# Tuning an antibody against a cupin domain

A lysine at the end of a run of three arginines marks a strongly basic loop on our target, a cupin domain-containing protein from Eubacteriales. What does an antibody Fv need to settle on this protein? Every structure and outcome here is a computed prediction, with no laboratory measurement behind it.

Target sequence: MNCEKCAEQRDYGMNPYVVNAEQCTIQNRNYRRAVWTGCYLQMTVMSISACEETGPEFHKDMDQYIRVEQGNAIVKVGRRRKCMDLQESMCRGDAVFVPSGNWHNIINIGKIPLKLSVIYAPPHYRKGTVNQTKTDDLHR

Starting Fv: VH: QVQLQESGPGLVKPSETLSLTCAVSGYSDPSHIVFGWIRQPPGKGLEWIGSIFYSGEAKYNPSLKSRVTISVDTSKNQFSLKLSSVTAADTAVYYCAGLDLLDTAKENWGQGTLVTVSS VL: QSVLTQPPSVSAAPGQKVTISCSGSSSNIGSKDVSWYQQLPGTAPKKLIYDDELRASGIPDRFSGSKSGTSATLGITGLQTGDEADYYCGTWDKKRGFVFGGGTKLEIK

The predicted pose of the binder on its target:
């Protein structure tokens, strides 16, 4: 049974949408791309180059769900930027929940691009966001 | 406990390749460790040469990048340094080190090995 | 010279305190986390401080780190004769990779 194809370069938010989330995430070549943006949640997909990281990030008003679809990572989460108490490795199929008010960082420790699917609740990025590089993502 | 030990020739002729190995033991999961090479010319300060993830991906000091290769052999728990076209300026004590990405409070260094570049 | 500037030496008496400065730029200290290293005579360096202010494993609380703007400071209180060593700051630089300061020799009189 073949899985449904991933829609190219579109944010289908506000509409019902069936997607192969794994394939959509693995095929993404942008640092971040919004796949579906609704009123209450948003799915983005990310690609982090080998030996690169997101850097410490903080969101006071939203929760995140982050799932590894390809590659190997170290994730760090905590209430203080300088002392993130949770530090764990992640591989394909692993997910981390980052509650609001926590710092987090994700480091690609593999030799291939790290492919992540990320759910924000509520939405964080503008609908249809495409950030080709990490620098683009920092400026939004 | 964690141990890192440098080994290799202590004397290298000019224009040849300096080749060192760091034997690593005591890490329960080395896939979380970033390994590095650092050197110190006698009486001088520290210089970072490069670092390598267990995966084999490396970062290099841009001033040395054209001459440097760092690699890892996961079957032997060893990582290596090759520095080509050496001159007397490459005479230094060479250290290997490991940083645990799951516990950045821990960083382990080898004892260092002196490499002299001389005819 | 070194991208990160440290005084060549500092001195103090046992039991006193000392600070060692490390001056950089926006491309390194101003945007990246600073580490500090101790190198006792004839030995390999040992990390004292990471992430600007956090002590490495096993380092007593008389060692402290701080950062302001593009400058970082290592503080050592309750000086002991065993603290006589060279001290280096280190950090990532946006263009140069990892860089160390030139080192500061601490002399205990």
């Amino acid at each position: 049974m073949n899985c449904e194809k991933c829609a190219e370069q579109r944010d289908y938010g506000m509409n019902p949408y069936v997607v192969n989330a794994e394939q959509c995430t693995i095929q993404n070549r942008n640092y971040r791309r919004a796949v579906w943006t609704g009123c209450y949640l948003q799915m983005t997909v990310m690609s982090i180059s080998a030996c690169e990281e997101t850097g410490p990030e903080f969101h006071k008003d939203m929760d995140q769900y982050i799932r590894v679809e390809q590659g190997n990572a170290i994730v760090k989460v905590g209430r203080r930027r300088k002392c993130m108490d949770l530090q764990e490795s992640m591989c394909r199929g692993d997910a981390v929940f980052v509650p609001s008010g926590n710092w987090h960082n994700i480091i690609n420790i593999g030799k291939i691009p790290l492919k992540l699917s990320v759910i924000y609740a509520p939405p964080h990025y503008r609908k249809g966001t495409v950030n080709q590089t990490k620098t683009d993502d920092l400026h939004r | 406990q964690v141990q890192l030990q440098e080994s290799g020739p202590g004397l290298v002729k000019p224009s040849e390749t300096l080749s060192l190995t760091c034997a690593v033991s005591g890490y329960s999961d080395p896939s979380h460790i970033v390994f590095g090479w650092i050197r110190q010319p006698p009486g001088k300060g520290l210089e970072w040469i490069g670092s390598i993830f267990y995966s084999g991906e490396a970062k290099y000091n841009p001033s040395l990048k054209s001459r440097v290769t760092i690699s890892v052999d996961t079957s032997k728990n060893q990582f290596s340094l090759k520095l080509s076209s050496v001159t007397a300026a490459d005479t230094a004590v060479y250290y290997c080190a490991g940083l645990d990405l799951l516990d950045t409070a821990k960083e382990n260094w080898g004892q260092g090995t002196l490499v002299t570049v001389s005819s | 010279q070194s991208v990160l500037t440290q005084p060549p030496s500092v001195s103090a008496a046992p039991g006193q305190k000392v600070t060692i400065s490390c001056s950089g730029s926006s491309s390194n200290i101003g945007s990246k986390d600073v580490s500090w290293y101790q190198q006792l005579p004839g030995t390999a360096p040992k990390k004292l401080i990471y992430d600007d202010e956090l002590r490495a494993s096993g380092i007593p609380d008389r060692f402290s780190g701080s950062k302001s703007g593009t400058s970082a400071t290592l503080g050592i209180t309750g000086l002991q004769t065993g603290d006589e060593a060279d001290y280096y700051c280190g950090t990532w630089d946006k263009k140069r990779g990892f860089v160390f300061g030139g080192g500061t020799k601490l002399e205990i009189k």

Residues are numbered sequentially along each chain. Each trial mutates the incumbent, the best design so far, and is compared with it. The starting Fv has no reliable pose, so we cannot say what its residues touch.

## The heavy-chain loops

What happens with heavy-chain S55R+L102N, which puts a positive charge in CDR-H2 and an amide in CDR-H3? The design ranks lower. Its placement remains uncertain, so no contact explains the result.

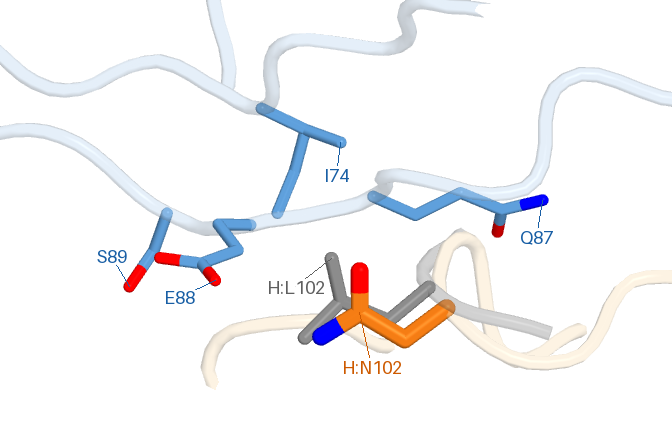
Heavy-chain L102N by target Ile74, Gln87, Glu88 and Ser89, with the old side chain gray, the new one orange and target residues blue. Dashes in these pictures mark polar contacts in a single prediction; the text follows the consensus of the predictions, so the two can differ.

Would a negative charge and an aromatic ring do better, as in heavy-chain S55D+L101F? Predicted affinity falls, and the pose is still unresolved. Neither charge has helped at position 55, though each came with a second mutation.

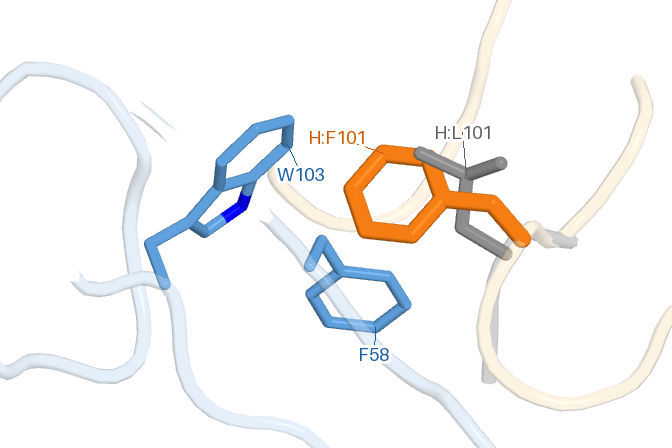
Heavy-chain L101F with target Phe58 and Trp103, the old binder laid onto the new pose.

What if CDR-H2 loses a ring while CDR-H3 trades an acid for one, through heavy-chain F53L+D103Y? This pair underperforms in silico. Without a dependable pose, we cannot divide the blame.

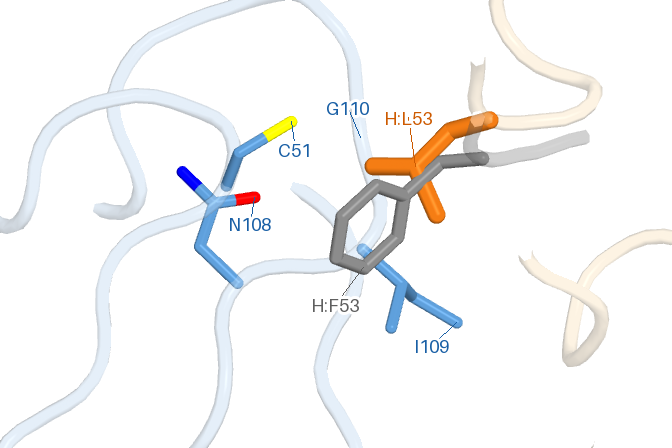
Heavy-chain F53L beside target Cys51, Asn108, Ile109 and Gly110.

Could CDR-H2 use polar rings? Heavy-chain F53Y+S55H adds a hydroxyl and an imidazole, both capable of hydrogen bonding. The pair is expected to hurt, and the model identifies no trustworthy partner for either group.

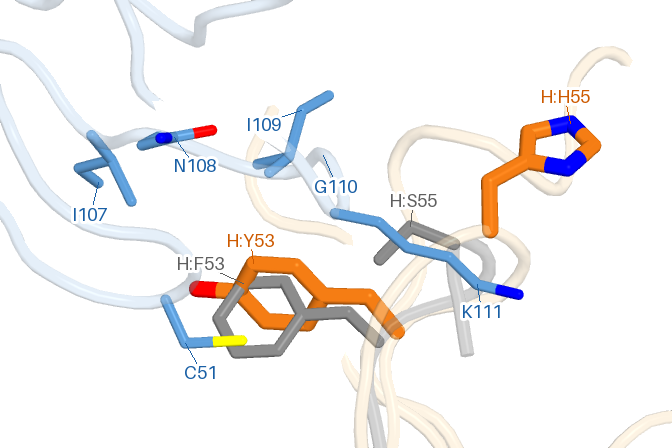
Heavy-chain F53Y+S55H near target Cys51 and the stretch from Ile107 to Lys111.

## The loops around CDR-H3

Does trimming help? Heavy-chain L101V shortens a hydrophobic side chain, while light-chain D51G removes an acid from CDR-L2. The result is inferior by the score, with no settled interface to tell us why.

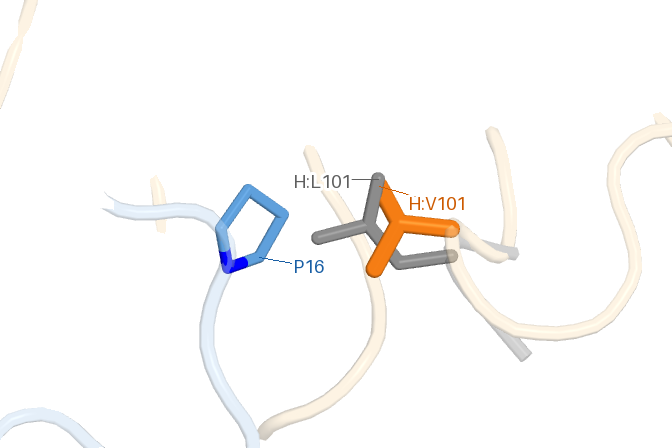
Heavy-chain L101V with target Pro16, the old binder laid onto the new pose.

Suppose we enlarge heavy-chain Leu101 with L101F and shrink light-chain Leu54 with L54A: what then? The design ranks lower and remains unplaced. Three pairs that alter Leu101 have now lost, a hint that leucine suits the position.

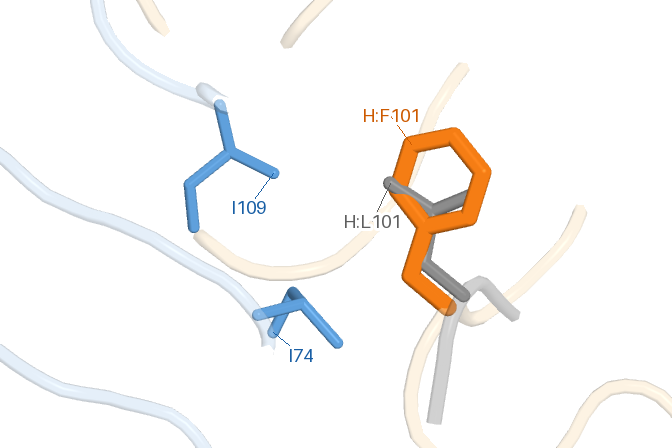
Heavy-chain L101F beside target Ile74 and Ile109.

How do two amides fare, when heavy-chain E57Q+L102N replaces an acid and a leucine? Predicted affinity falls, again without a credible pose. Both trials containing Asn102 have lost, but neither tests it alone.

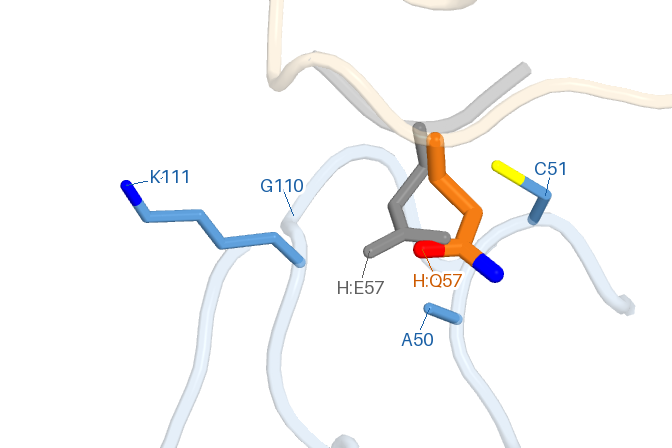
Heavy-chain E57Q near target Ala50, Cys51, Gly110 and Lys111.

What about heavy-chain L102Y+D103K, a polar ring next to a reversed charge? It underperforms in silico. The docking stays ambiguous, and either mutation could be responsible.

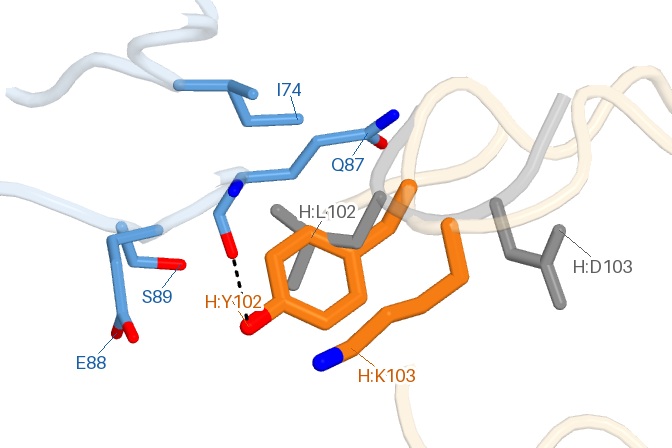
Heavy-chain L102Y+D103K beside target Ile74, Gln87, Glu88 and Ser89.

Can we gain by making CDR-H1 more hydrophobic with heavy-chain H32I and giving CDR-L2 a ring with light-chain L54Y? The combination is inferior by the score, and there are no dependable contacts to interpret.

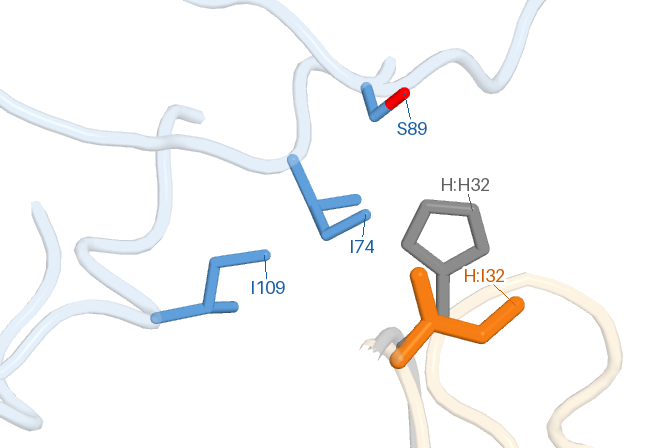
Heavy-chain H32I near target Ile74, Ser89 and Ile109.

What do two aromatic rings do, when heavy-chain L102F joins light-chain D51Y? This design ranks higher and becomes the incumbent, now with a defined pose. Heavy-chain Phe102 lies against target Ile74, Gln87 and Glu88. Light-chain Tyr51 rests on target Lys82, the lysine we began with, and makes a backbone hydrogen bond with it. Broad rings plausibly cover these strand residues and the lysine's hydrocarbon stem well, though we cannot credit either mutation alone.

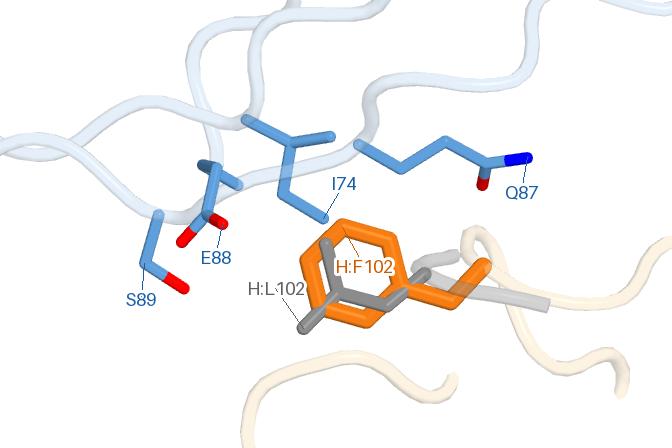
Heavy-chain L102F beside target Ile74, Gln87, Glu88 and Ser89.

## CDR-L2 and the basic loop

Light-chain Glu53 forms a salt bridge with target Lys82, while its neighbor Leu54 only grazes that lysine. How does E53D+L54Y change things? Predicted affinity falls. Yet Asp53 keeps the bridge, Tyr54 packs against the lysine, and heavy-chain Ser55 gains a hydrogen bond to the backbone of target Ile109. The contacts do not account for the loss.

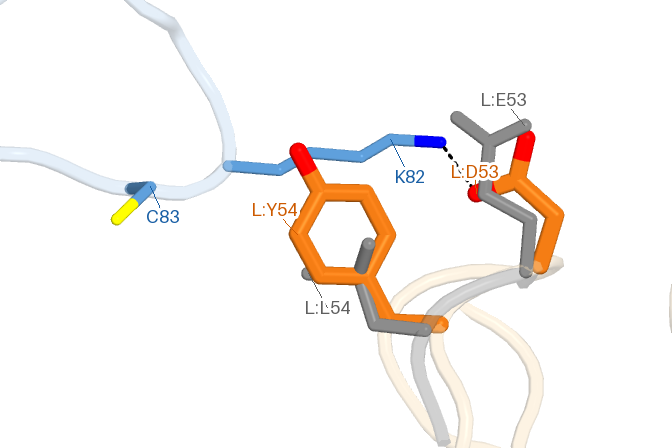
Light-chain E53D+L54Y beside target Lys82 and Cys83.

## CDR-H2 and its neighbors

Heavy-chain His32 leans on target Ile74 and hydrogen bonds to Ser89, while heavy-chain Ser55 sits against target Gly110. What follows from H32S+S55T? The design ranks far lower, and its pose becomes unreliable. Serine is probably too short to do both of histidine's jobs, although the branched threonine may also fit poorly.

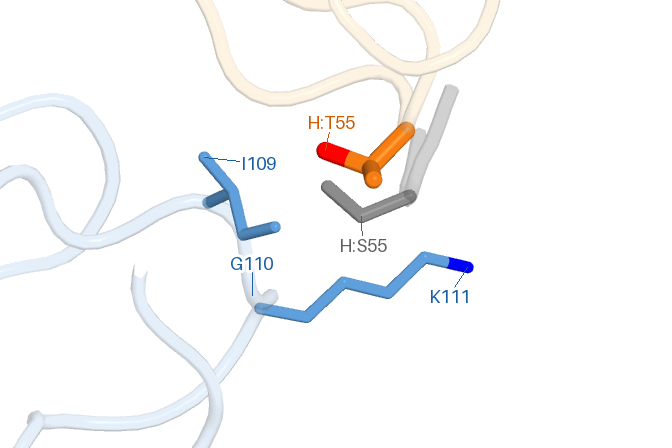
Heavy-chain S55T near target Ile109, Gly110 and Lys111.

Heavy-chain Phe53 touches target Cys51 and Ile109, and light-chain Tyr51 holds target Lys82. What if we combine heavy-chain F53Y with light-chain Y51D, restoring the original acid? The pair is expected to hurt, and the model can no longer place the Fv securely. An acid might seem a natural match for lysine, but losing the ring's packing may matter more. The new hydroxyl at position 53 could share the blame.

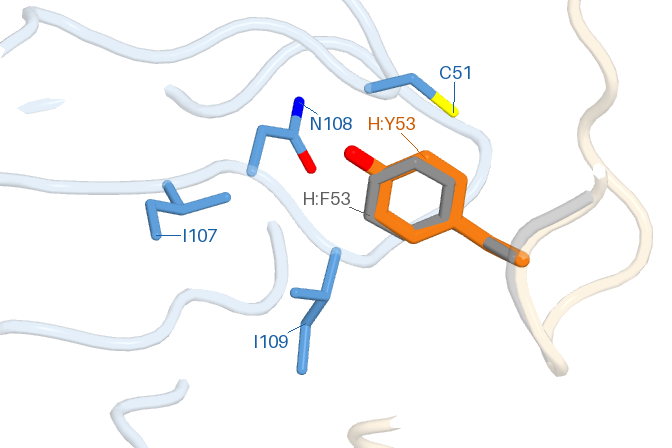
Heavy-chain F53Y beside target Cys51, Ile107, Asn108 and Ile109.

Heavy-chain Ser55 contacts target Gly110, and heavy-chain Glu57 lies against target Ala50 and Cys51. How does the site take S55L+E57A, which makes both nonpolar? Predicted affinity rises sharply, and this becomes the incumbent. Leu55 only brushes target Ile109, Gly110 and Lys111, while Ala57 lightly touches Ala50, Cys51, Gly110 and Lys111. Such light contacts hardly explain so large a gain. Perhaps removing polar groups lowers the cost of shedding water and lets the loop settle, since heavy-chain Phe53 now also reaches target Ile107.

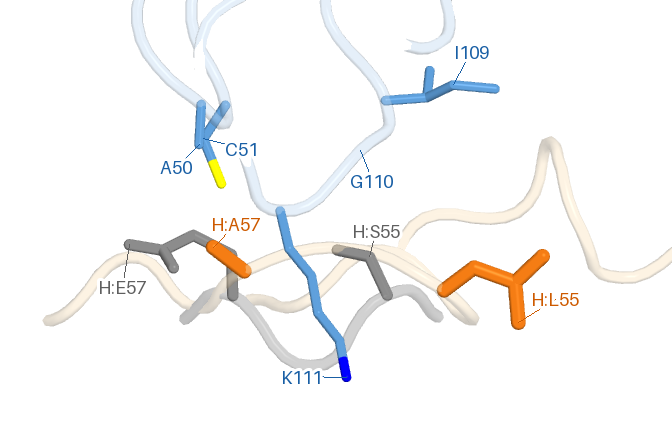
Heavy-chain S55L+E57A near target Ala50, Cys51, Ile109, Gly110 and Lys111.

Heavy-chain Phe53 now covers target Cys51, Ile107 and Ile109, with Ala57 making only glancing contact nearby. Is there room for F53Y+A57K? The pair underperforms in silico. Tyr53 keeps the same partners, and Lys57 packs against target Ala50 and Lys111. A hydroxyl on a hydrophobic patch could be costly, as could two lysines side by side. The pose survives Tyr53 here, which points tentatively to light-chain Y51D as the cause of its earlier loss.

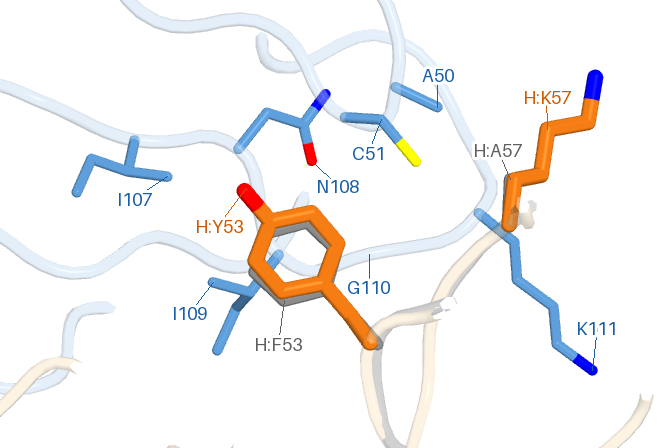
Heavy-chain F53Y+A57K near target Ala50, Cys51 and the stretch from Ile107 to Lys111.

What if Phe53 stays, and heavy-chain L55S+A57K replaces the two residues that skim the surface around target Gly110? The design is inferior by the score. Ser55 meets target Gly110 and Lys111, Lys57 meets Ala50 and Cys51, and light-chain Glu53 and Leu54 gain packing on target Lys82. Closer contact evidently does not guarantee a higher rank. The result fits a preference for nonpolar side chains here, without separating the two positions.

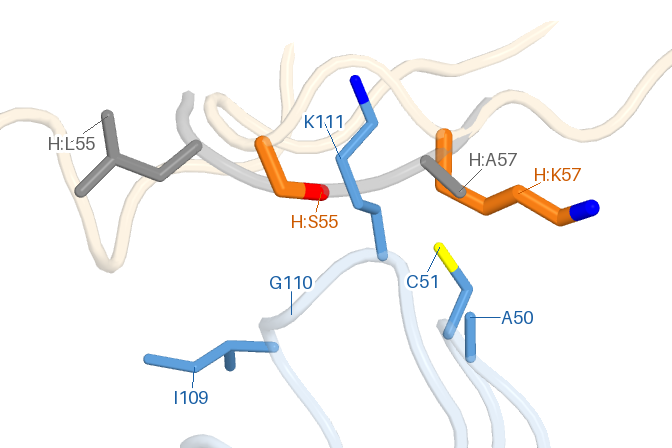
Heavy-chain L55S+A57K near target Ala50, Cys51, Ile109, Gly110 and Lys111.

## The edge of the interface

Heavy-chain Thr104 scarcely reaches target Lys76, and light-chain Lys95 in CDR-L3 has no consistent target contact. Can heavy-chain T104L with light-chain K95S make a difference? The pair outperforms the incumbent in silico and takes its place. Leu104 still only grazes Lys76, and Ser95 finds no steady partner, so the contacts leave the gain unexplained. Shedding a positive charge might help against a basic site.

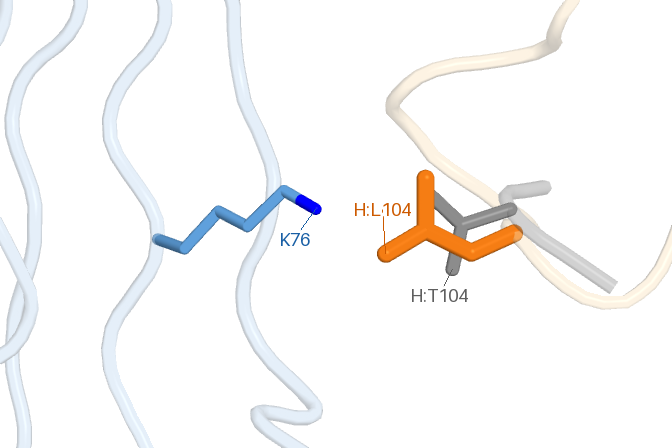
Heavy-chain T104L beside target Lys76.

## What the target asks of a binder

The best design overall carries heavy-chain S55L+E57A+L102F+T104L and light-chain D51Y+K95S. It ranks far higher than the start, although its predicted interface is only moderately confident.

Final Fv: VH: QVQLQESGPGLVKPSETLSLTCAVSGYSDPSHIVFGWIRQPPGKGLEWIGSIFYLGAAKYNPSLKSRVTISVDTSKNQFSLKLSSVTAADTAVYYCAGLDLFDLAKENWGQGTLVTVSS VL: QSVLTQPPSVSAAPGQKVTISCSGSSSNIGSKDVSWYQQLPGTAPKKLIYYDELRASGIPDRFSGSKSGTSATLGITGLQTGDEADYYCGTWDKSRGFVFGGGTKLEIK

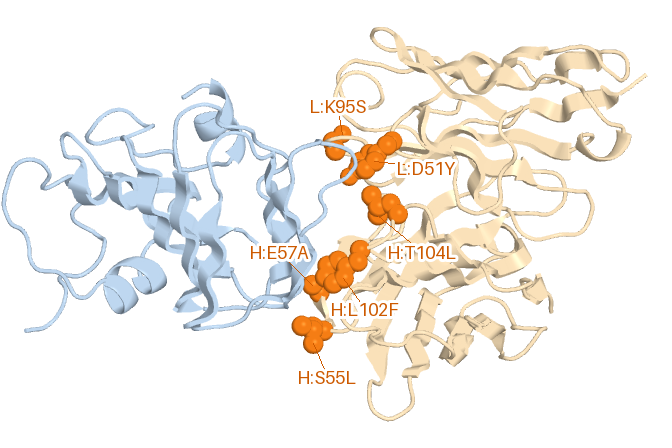
The final complex, with the target pale blue, the binder pale orange and side chains that differ from the start as orange spheres.

The predictions favor a heavy chain that covers the target's exposed isoleucines with rings and nonpolar side chains. His32, Leu101 and Phe102 gather around target Ile74. Leu101 also makes a backbone hydrogen bond with target Lys76, and Phe102 makes one with Gln87 while packing on it and Glu88. In CDR-H2, Phe53 covers target Cys51, Ile107 and Ile109, Leu55 now rests on Asn72 and Ile109, and Lys59 lies against Cys51. A small, neutral alanine is favored at heavy-chain position 57.

On the light chain, the predictions favor a ring together with acids for the basic loop. Tyr51 packs on target Lys82, Asp52 and Glu53 form salt bridges to it, and Asp33 pairs with target Arg81.

They disfavor shrinking heavy-chain His32, swapping Phe53 for tyrosine, placing polar or charged groups at heavy-chain positions 55 and 57, and giving up light-chain Tyr51. Since every trial changes two residues, these preferences are firmer for the pairs tested than for any single mutation.